The site on flagellar assembly factor FliW poses a mixed chemical problem: a binder must cover exposed aliphatic side chains while accommodating a neighbouring loop that carries both acids and lysines. All structures and outcomes here are computational predictions, untested by experiment.

Target sequence: MQVYPSRFGQIEVDPDTIIQFPLGIPGFEDCKNYKLLHEEKPDPKVLWLQSLDDAAVLFTLVETERLGLNYALTLSDEECQQIDLTTANDAKLFLILSRPEGQAISANTNAPLVINLQSRKGLQKLDVKADIVFRNT

Starting binder: MKRYRIIYKKDGKEYSVYPTDIFGLDNPLSIVSFLINILLPPNPPTEERIKILREIFSELGLNLDDYEIEIIEEEEN

Predicted starting complex, target first:
Amino acid sequence: MQVYPSRFGQIEVDPDTIIQFPLGIPGFEDCKNYKLLHEEKPDPKVLWLQSLDDAAVLFTLVETERLGLNYALTLSDEECQQIDLTTANDAKLFLILSRPEGQAISANTNAPLVINLQSRKGLQKLDVKADIVFRNT
Amino acid sequence: MKRYRIIYKKDGKEYSVYPTDIFGLDNPLSIVSFLINILLPPNPPTEERIKILREIFSELGLNLDDYEIEIIEEEEN
């Protein structure tokens, strides 16, 4: 366990849970190491992606699957290699609800985060044209 | 075309949000407007979608009951 400053005070982070963005997130390329945080409850819908490289950098996320959304996209071979993605079910998709301080709160359905939970690597895919369809159930 | 009319009950301020708004609104309701656009676009919304919306509001420190939400249909020229 290592201790990091965060937007929530000091947090203890298991190194095995750190998520890496090898190319960073556009606009925040110097931040490559993140921790996913959530409320301690059975089925949290909101996640916070806290930079471990800059405590002021925090993204508020929702996972598309937990919203009951059909959000489909295709990654290139290069993108799959960036996050070591070999099995499609290992990739989870997140929509950004808010970006770090000093920017208007906004959602961007055209630029989701893609995180491979097995390798703990992620990327932001830009210019996605996705139709969002709610599940019937 | 449809838009949302959102009233924050605590101060009575009213906002309009169009379904095509993808990038930041210069107002304090941008996250609220996005969640409404994502979760309520079918008319009428299901009880399941309202429950999800309420849970997300609560996790964000918001209360859905503080907002009045109305769908306005406008004719296109």

Binder helix 2 initially lies against target L67, L69 and L97, and helix 3 meets the loop bearing target K41, K45 and V46. Residues belong to the binder unless marked as the target's. Each trial modifies the baseline, the best design so far, and its substitutions are kept only where stated.

In trial 1, the predicted binding verdict on E48R/L60K is much worse. E48 has no stable contact, L60 rests on target V46, and the variant cannot be placed reliably. A charge at this nonpolar contact is a plausible cause, although L60K is not tested alone.

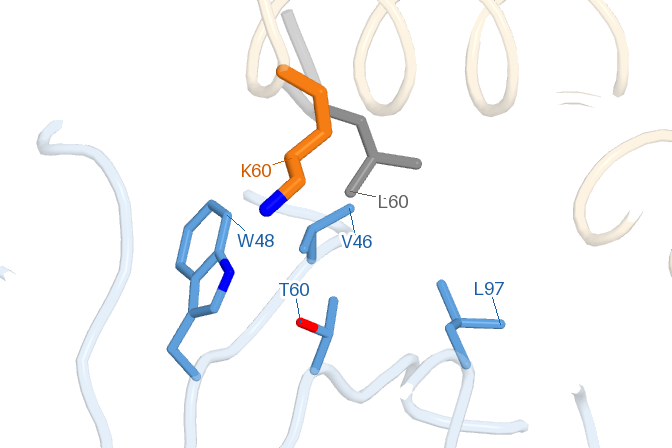
L60K overlaid on the earlier pose near target V46 and W48, with the old side chain gray, the new one orange and target residues blue. Here and below, any dashes link polar atoms that lie close in one sampled model; the text goes by what most predictions agree on, which may be fewer bonds.

Trial 2, M1S/P19Y/N37F, is a predicted winner for binding. None of these positions contacts the target steadily before or after, but the binder shifts and F34 gains target L67. The benefit may be indirect, and all three substitutions enter the baseline.

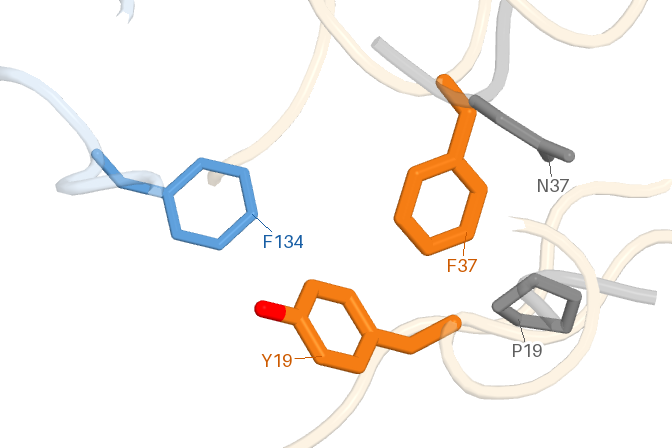
N37F and P19Y, with target F134.

In trial 3, L25Q/S30V/E55Y gives a modelled interface far worse than the baseline's. L25 and S30 only graze the target, whereas E55 forms a salt bridge with target K45. Tyrosine cannot preserve that charge pair, which may be why no dependable binding mode emerges.

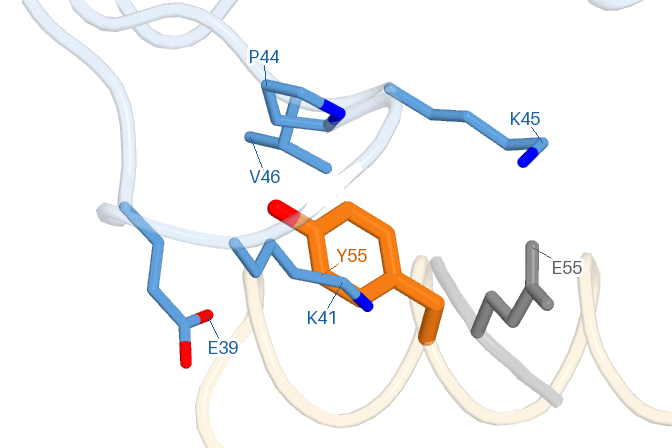
E55Y overlaid on the earlier pose near target K41 and K45.

In trial 4, E55K/I56L appears to leave predicted affinity much lower. Lysine puts a like charge beside target K45, and leucine reshapes the side chain that fits against target K45 and V46. Either could explain why the variant has no convincing placement.

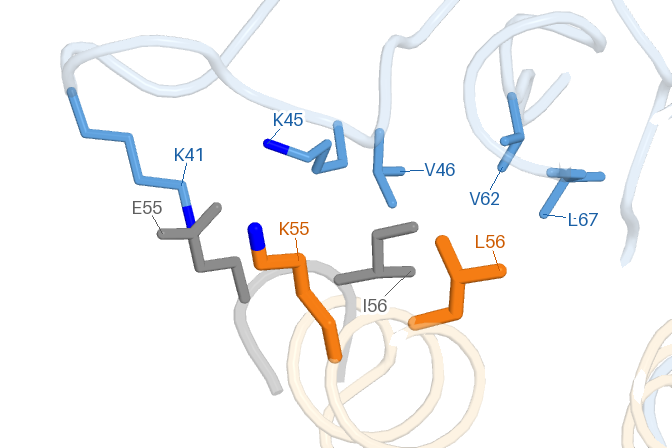
E55K and I56L, with target K45 and V46.

With F34L/I52M/E55L in trial 5, computed binding deteriorates. F34 spans target L67, L95, L97, A107 and T109, while the smaller leucine reaches only A107. M52 and L55 still lie against target K45, but the salt bridge disappears, the binder shifts, and I56 loses target V46. Lost packing and lost charge pairing may both contribute.

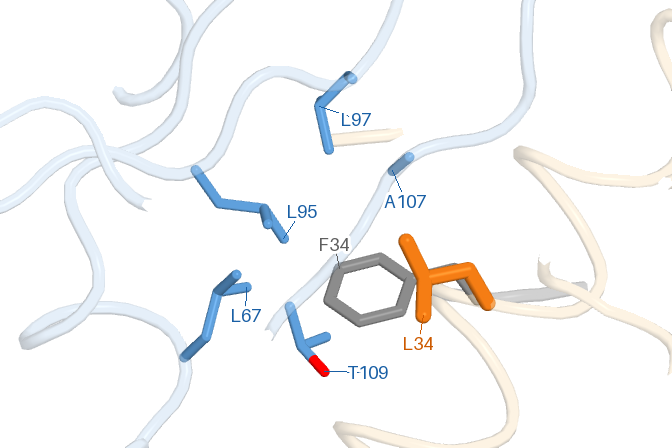
F34L, with target L67, L95, L97, A107 and T109.

For Y4H/L29A in trial 6, the verdict is weaker predicted binding. Position 4 makes no steady contact in either form. The backbone hydrogen bond between L29 and target S106 is lost, as is F34's contact with target A107. Alanine has the same backbone groups, so any effect on that bond is presumably conformational.

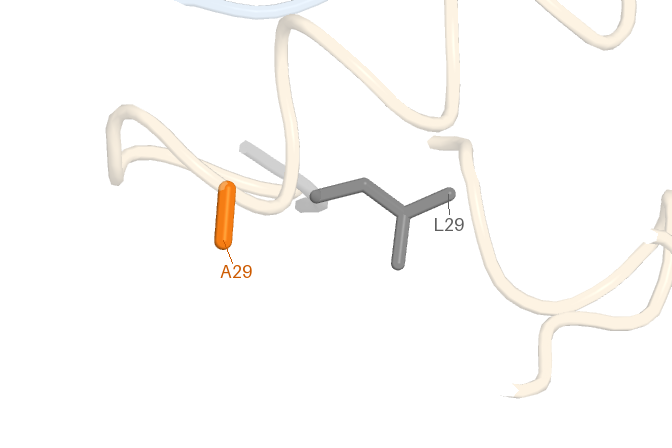
L29A, with the old binder overlaid on the new pose.

Trial 7, F23W/I52D/E59Y, loses heavily in predicted binding. In the baseline, F23 meets target I132 and I52 meets target K45, while E59 pairs with target K41 and hydrogen-bonds to the backbone of target K45 and V46. The variant finds no reliable orientation. Removal of the E59 carboxylate is a likely contributor, though not an isolated one.

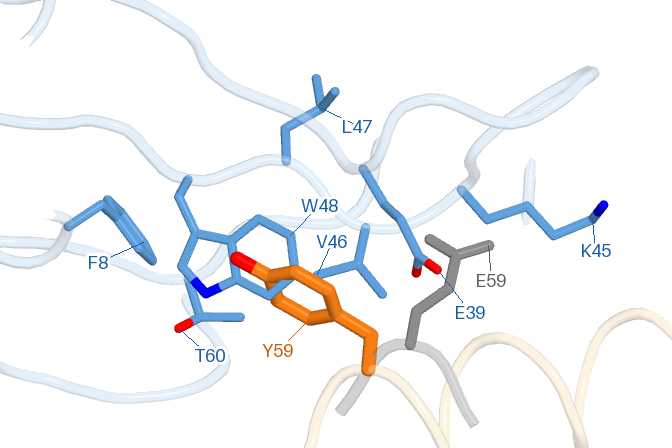
E59Y overlaid on the earlier pose near target E39, K45 and V46.

In trial 8, the computed interface of S30N/R49K/I56Y is worse than the baseline's. Y56 retains target K45 and V46 and adds V62, but L39 loses target L67. Position 49 loosens from target R135, and position 30 no longer brushes target A104. The bulky ring may gain its contact at the expense of packing nearby.

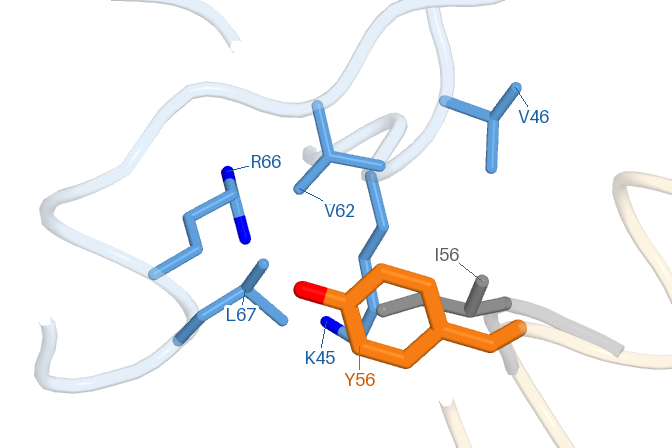
I56Y, with target K45, V46 and V62.

In trial 9, Y19E seems to leave modelled affinity far lower. Neither residue holds a steady target contact, yet the binder moves and L39 separates from target L67. Direct contacts do not explain this sensitivity; the new charge may disturb helix 1 or its surroundings.

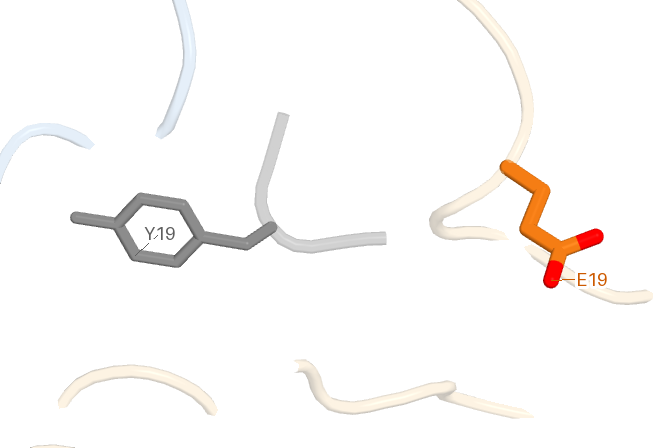
Y19E, with the old binder overlaid on the new pose.

With Y4F/I31L in trial 10, predicted binding declines. Position 4 stays out of contact and L31 keeps the isoleucine's contact with target L97, but F34 loses target L67. Altered branching may change how helix 2 sits, although a role for Y4F cannot be excluded.

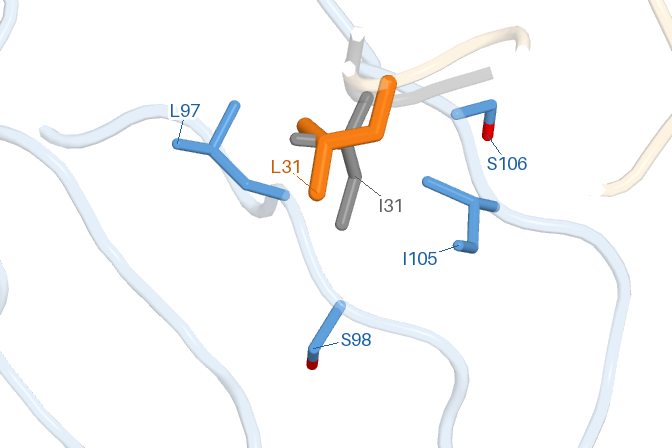
I31L, with target L97 and I105.

For R49M/E59S in trial 11, the computed verdict is much weaker binding. R49 lies against target R135 in the baseline, and the variant has no trustworthy pose. Serine is neutral and probably too short to reproduce E59's salt bridge and hydrogen bonds, a reading consistent with trial 7.

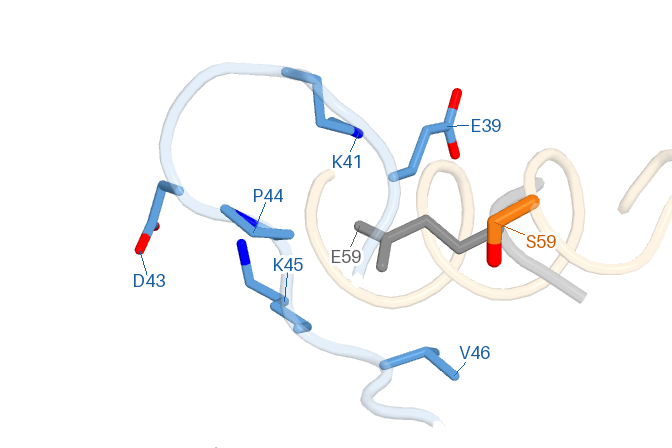
E59S overlaid on the earlier pose near target K41, K45 and V46.

Trial 12, N27A, comes out ahead in predicted binding and becomes the baseline. Asparagine in this binder loop has no stable partner on the target, whereas alanine settles against target I105. A small nonpolar group plausibly suits that aliphatic neighbour better than an amide, which is costly to remove from water.

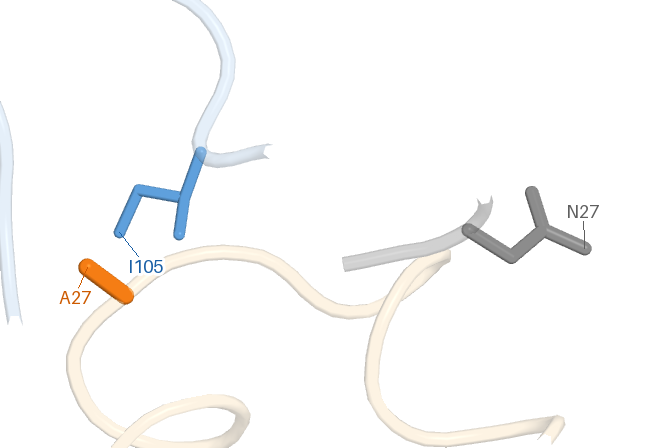
N27A near target I105, with the old binder overlaid on the new pose.

In trial 13, F23E/I52V gives a better modelled interface than the baseline, and both substitutions are kept. Position 23 trades a glancing contact with target A107 for one with target S106, and V52 preserves the packing against target K45. These small differences do not explain the gain.

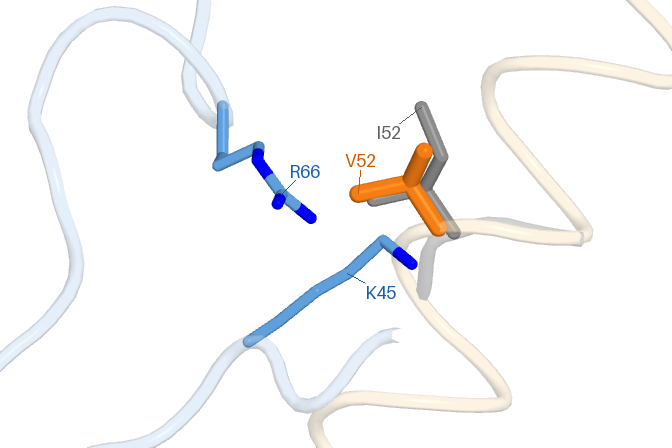
I52V, with target K45 and R66.

In trial 14, S30G/P42N/E75K appears to leave predicted affinity much lower. G30 gives up light contacts with target A104, I105 and S106, N42 still meets target R135, and position 75 remains off the interface. Glycine in a helix and loss of a loop proline both add flexibility, which may matter more than the contacts suggest.

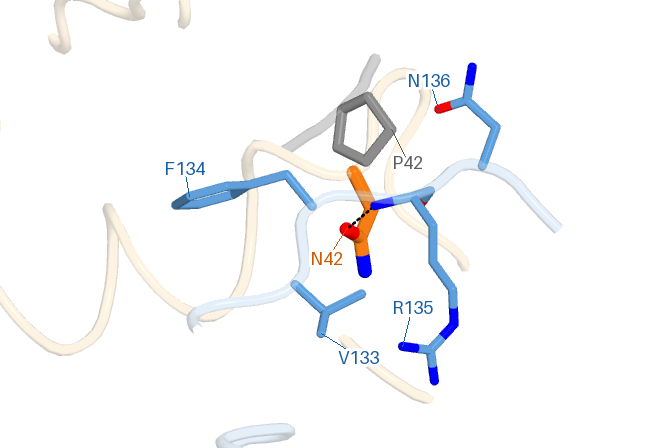
P42N, with target F134 and R135.

With I56V in trial 15, computed binding weakens. Valine, one carbon smaller, keeps target K45 but loses V46. I38 also loses packing against target L67, and E55 against target K45. A new hydrogen bond from Y19 to target T109 and contacts of L35 and V52 with target L97 and L67, respectively, do not compensate. Isoleucine's reach and shape appear to suit this position.

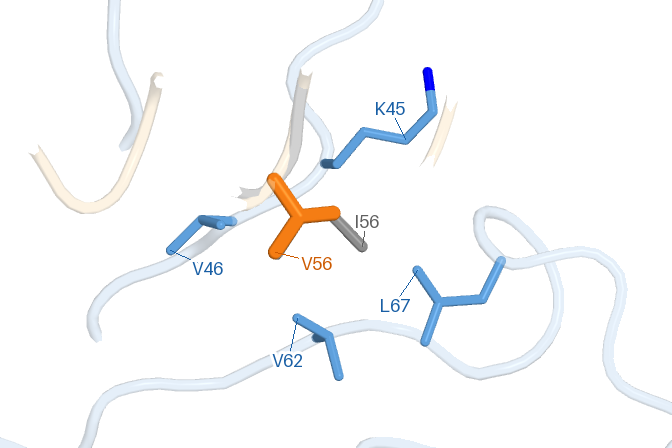
I56V, with target K45 and V46.

For Y4L/L35F/L60Q in trial 16, the verdict is far poorer predicted binding. Y4 and L35 only skim target R135 and L67, respectively, while L60 covers target V46. As in trial 1, a polar replacement for L60 accompanies an unresolved placement, though crowding by F35 could also contribute.

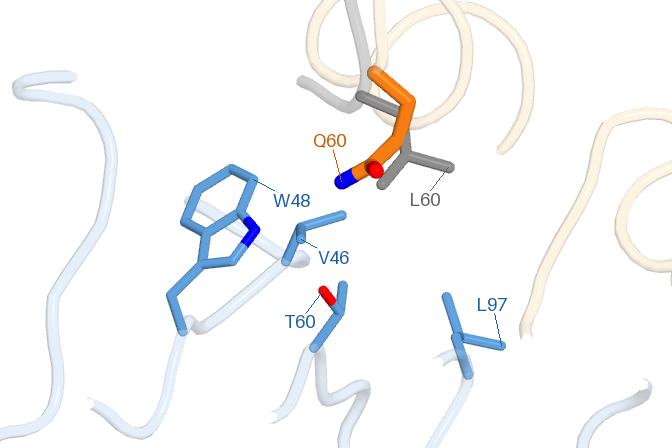
L60Q overlaid on the earlier pose near target V46 and W48.

Trial 17, E23D/R49N, falls behind in modelled binding. D23 exchanges a faint contact with target S106 for a salt bridge to target K129, and N49 meets target F134, whereas R49 has no steady contact in this baseline. The added contacts leave the decline unexplained.

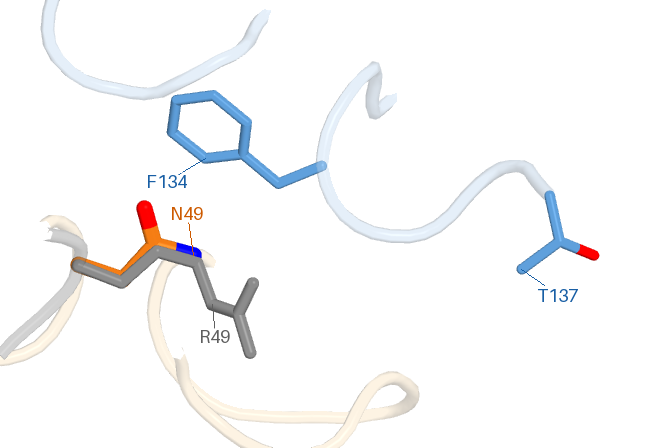
R49N, with target F134 and T137.

In trial 18, the predicted interface of L39W is far worse than the baseline's. Leucine sits against target L67, but tryptophan only grazes target R66 and F134, and neighbouring I38 loses target L69. The indole is probably too large for the space that leucine fills.

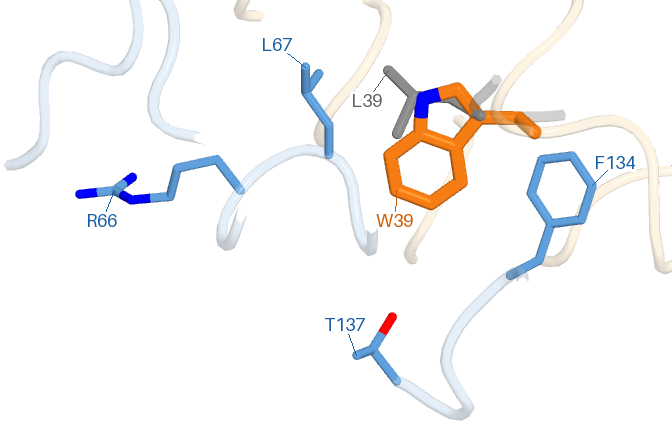
L39W, with target R66, L67 and F134.

The best design is that of trial 13, which carries M1S/P19Y/F23E/N27A/N37F/I52V. Its interface is modelled with confidence, and it is predicted to bind far better than the starting binder.

Final binder: SKRYRIIYKKDGKEYSVYYTDIEGLDAPLSIVSFLIFILLPPNPPTEERIKVLREIFSELGLNLDDYEIEIIEEEEN

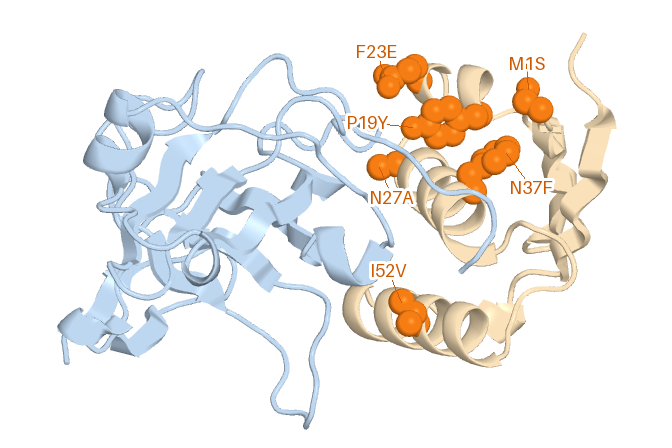
The final complex, with the target pale blue, the binder pale orange and side chains that differ from the start as orange spheres.

Against FliW, the predictions favor a closely fitted hydrophobic face on helix 2: I31 on target L97, aromatic F34 across target L95, L97, A107 and T109, I38 among target L67, L69 and I132, and L39 on target L67. On helix 3 they favor aliphatic I56 and L60 against target V46, with the acids E55 and E59 paired to target K45 and K41, respectively, and E59 also bonding to the loop's backbone. At the rim they favor a small nonpolar residue at position 27, near target A104 and I105, and accept valine at 52.

Single substitutions argue against tryptophan's bulk at 39, a shorter side chain at 56 and glutamate at 19. Combined substitutions suggest, less directly, avoiding polar residues at 60, a smaller residue at 34, loss of either E55 or E59, and added flexibility at 30 and 42. The predicted gains come from adjusting the periphery while keeping the central side chains in place.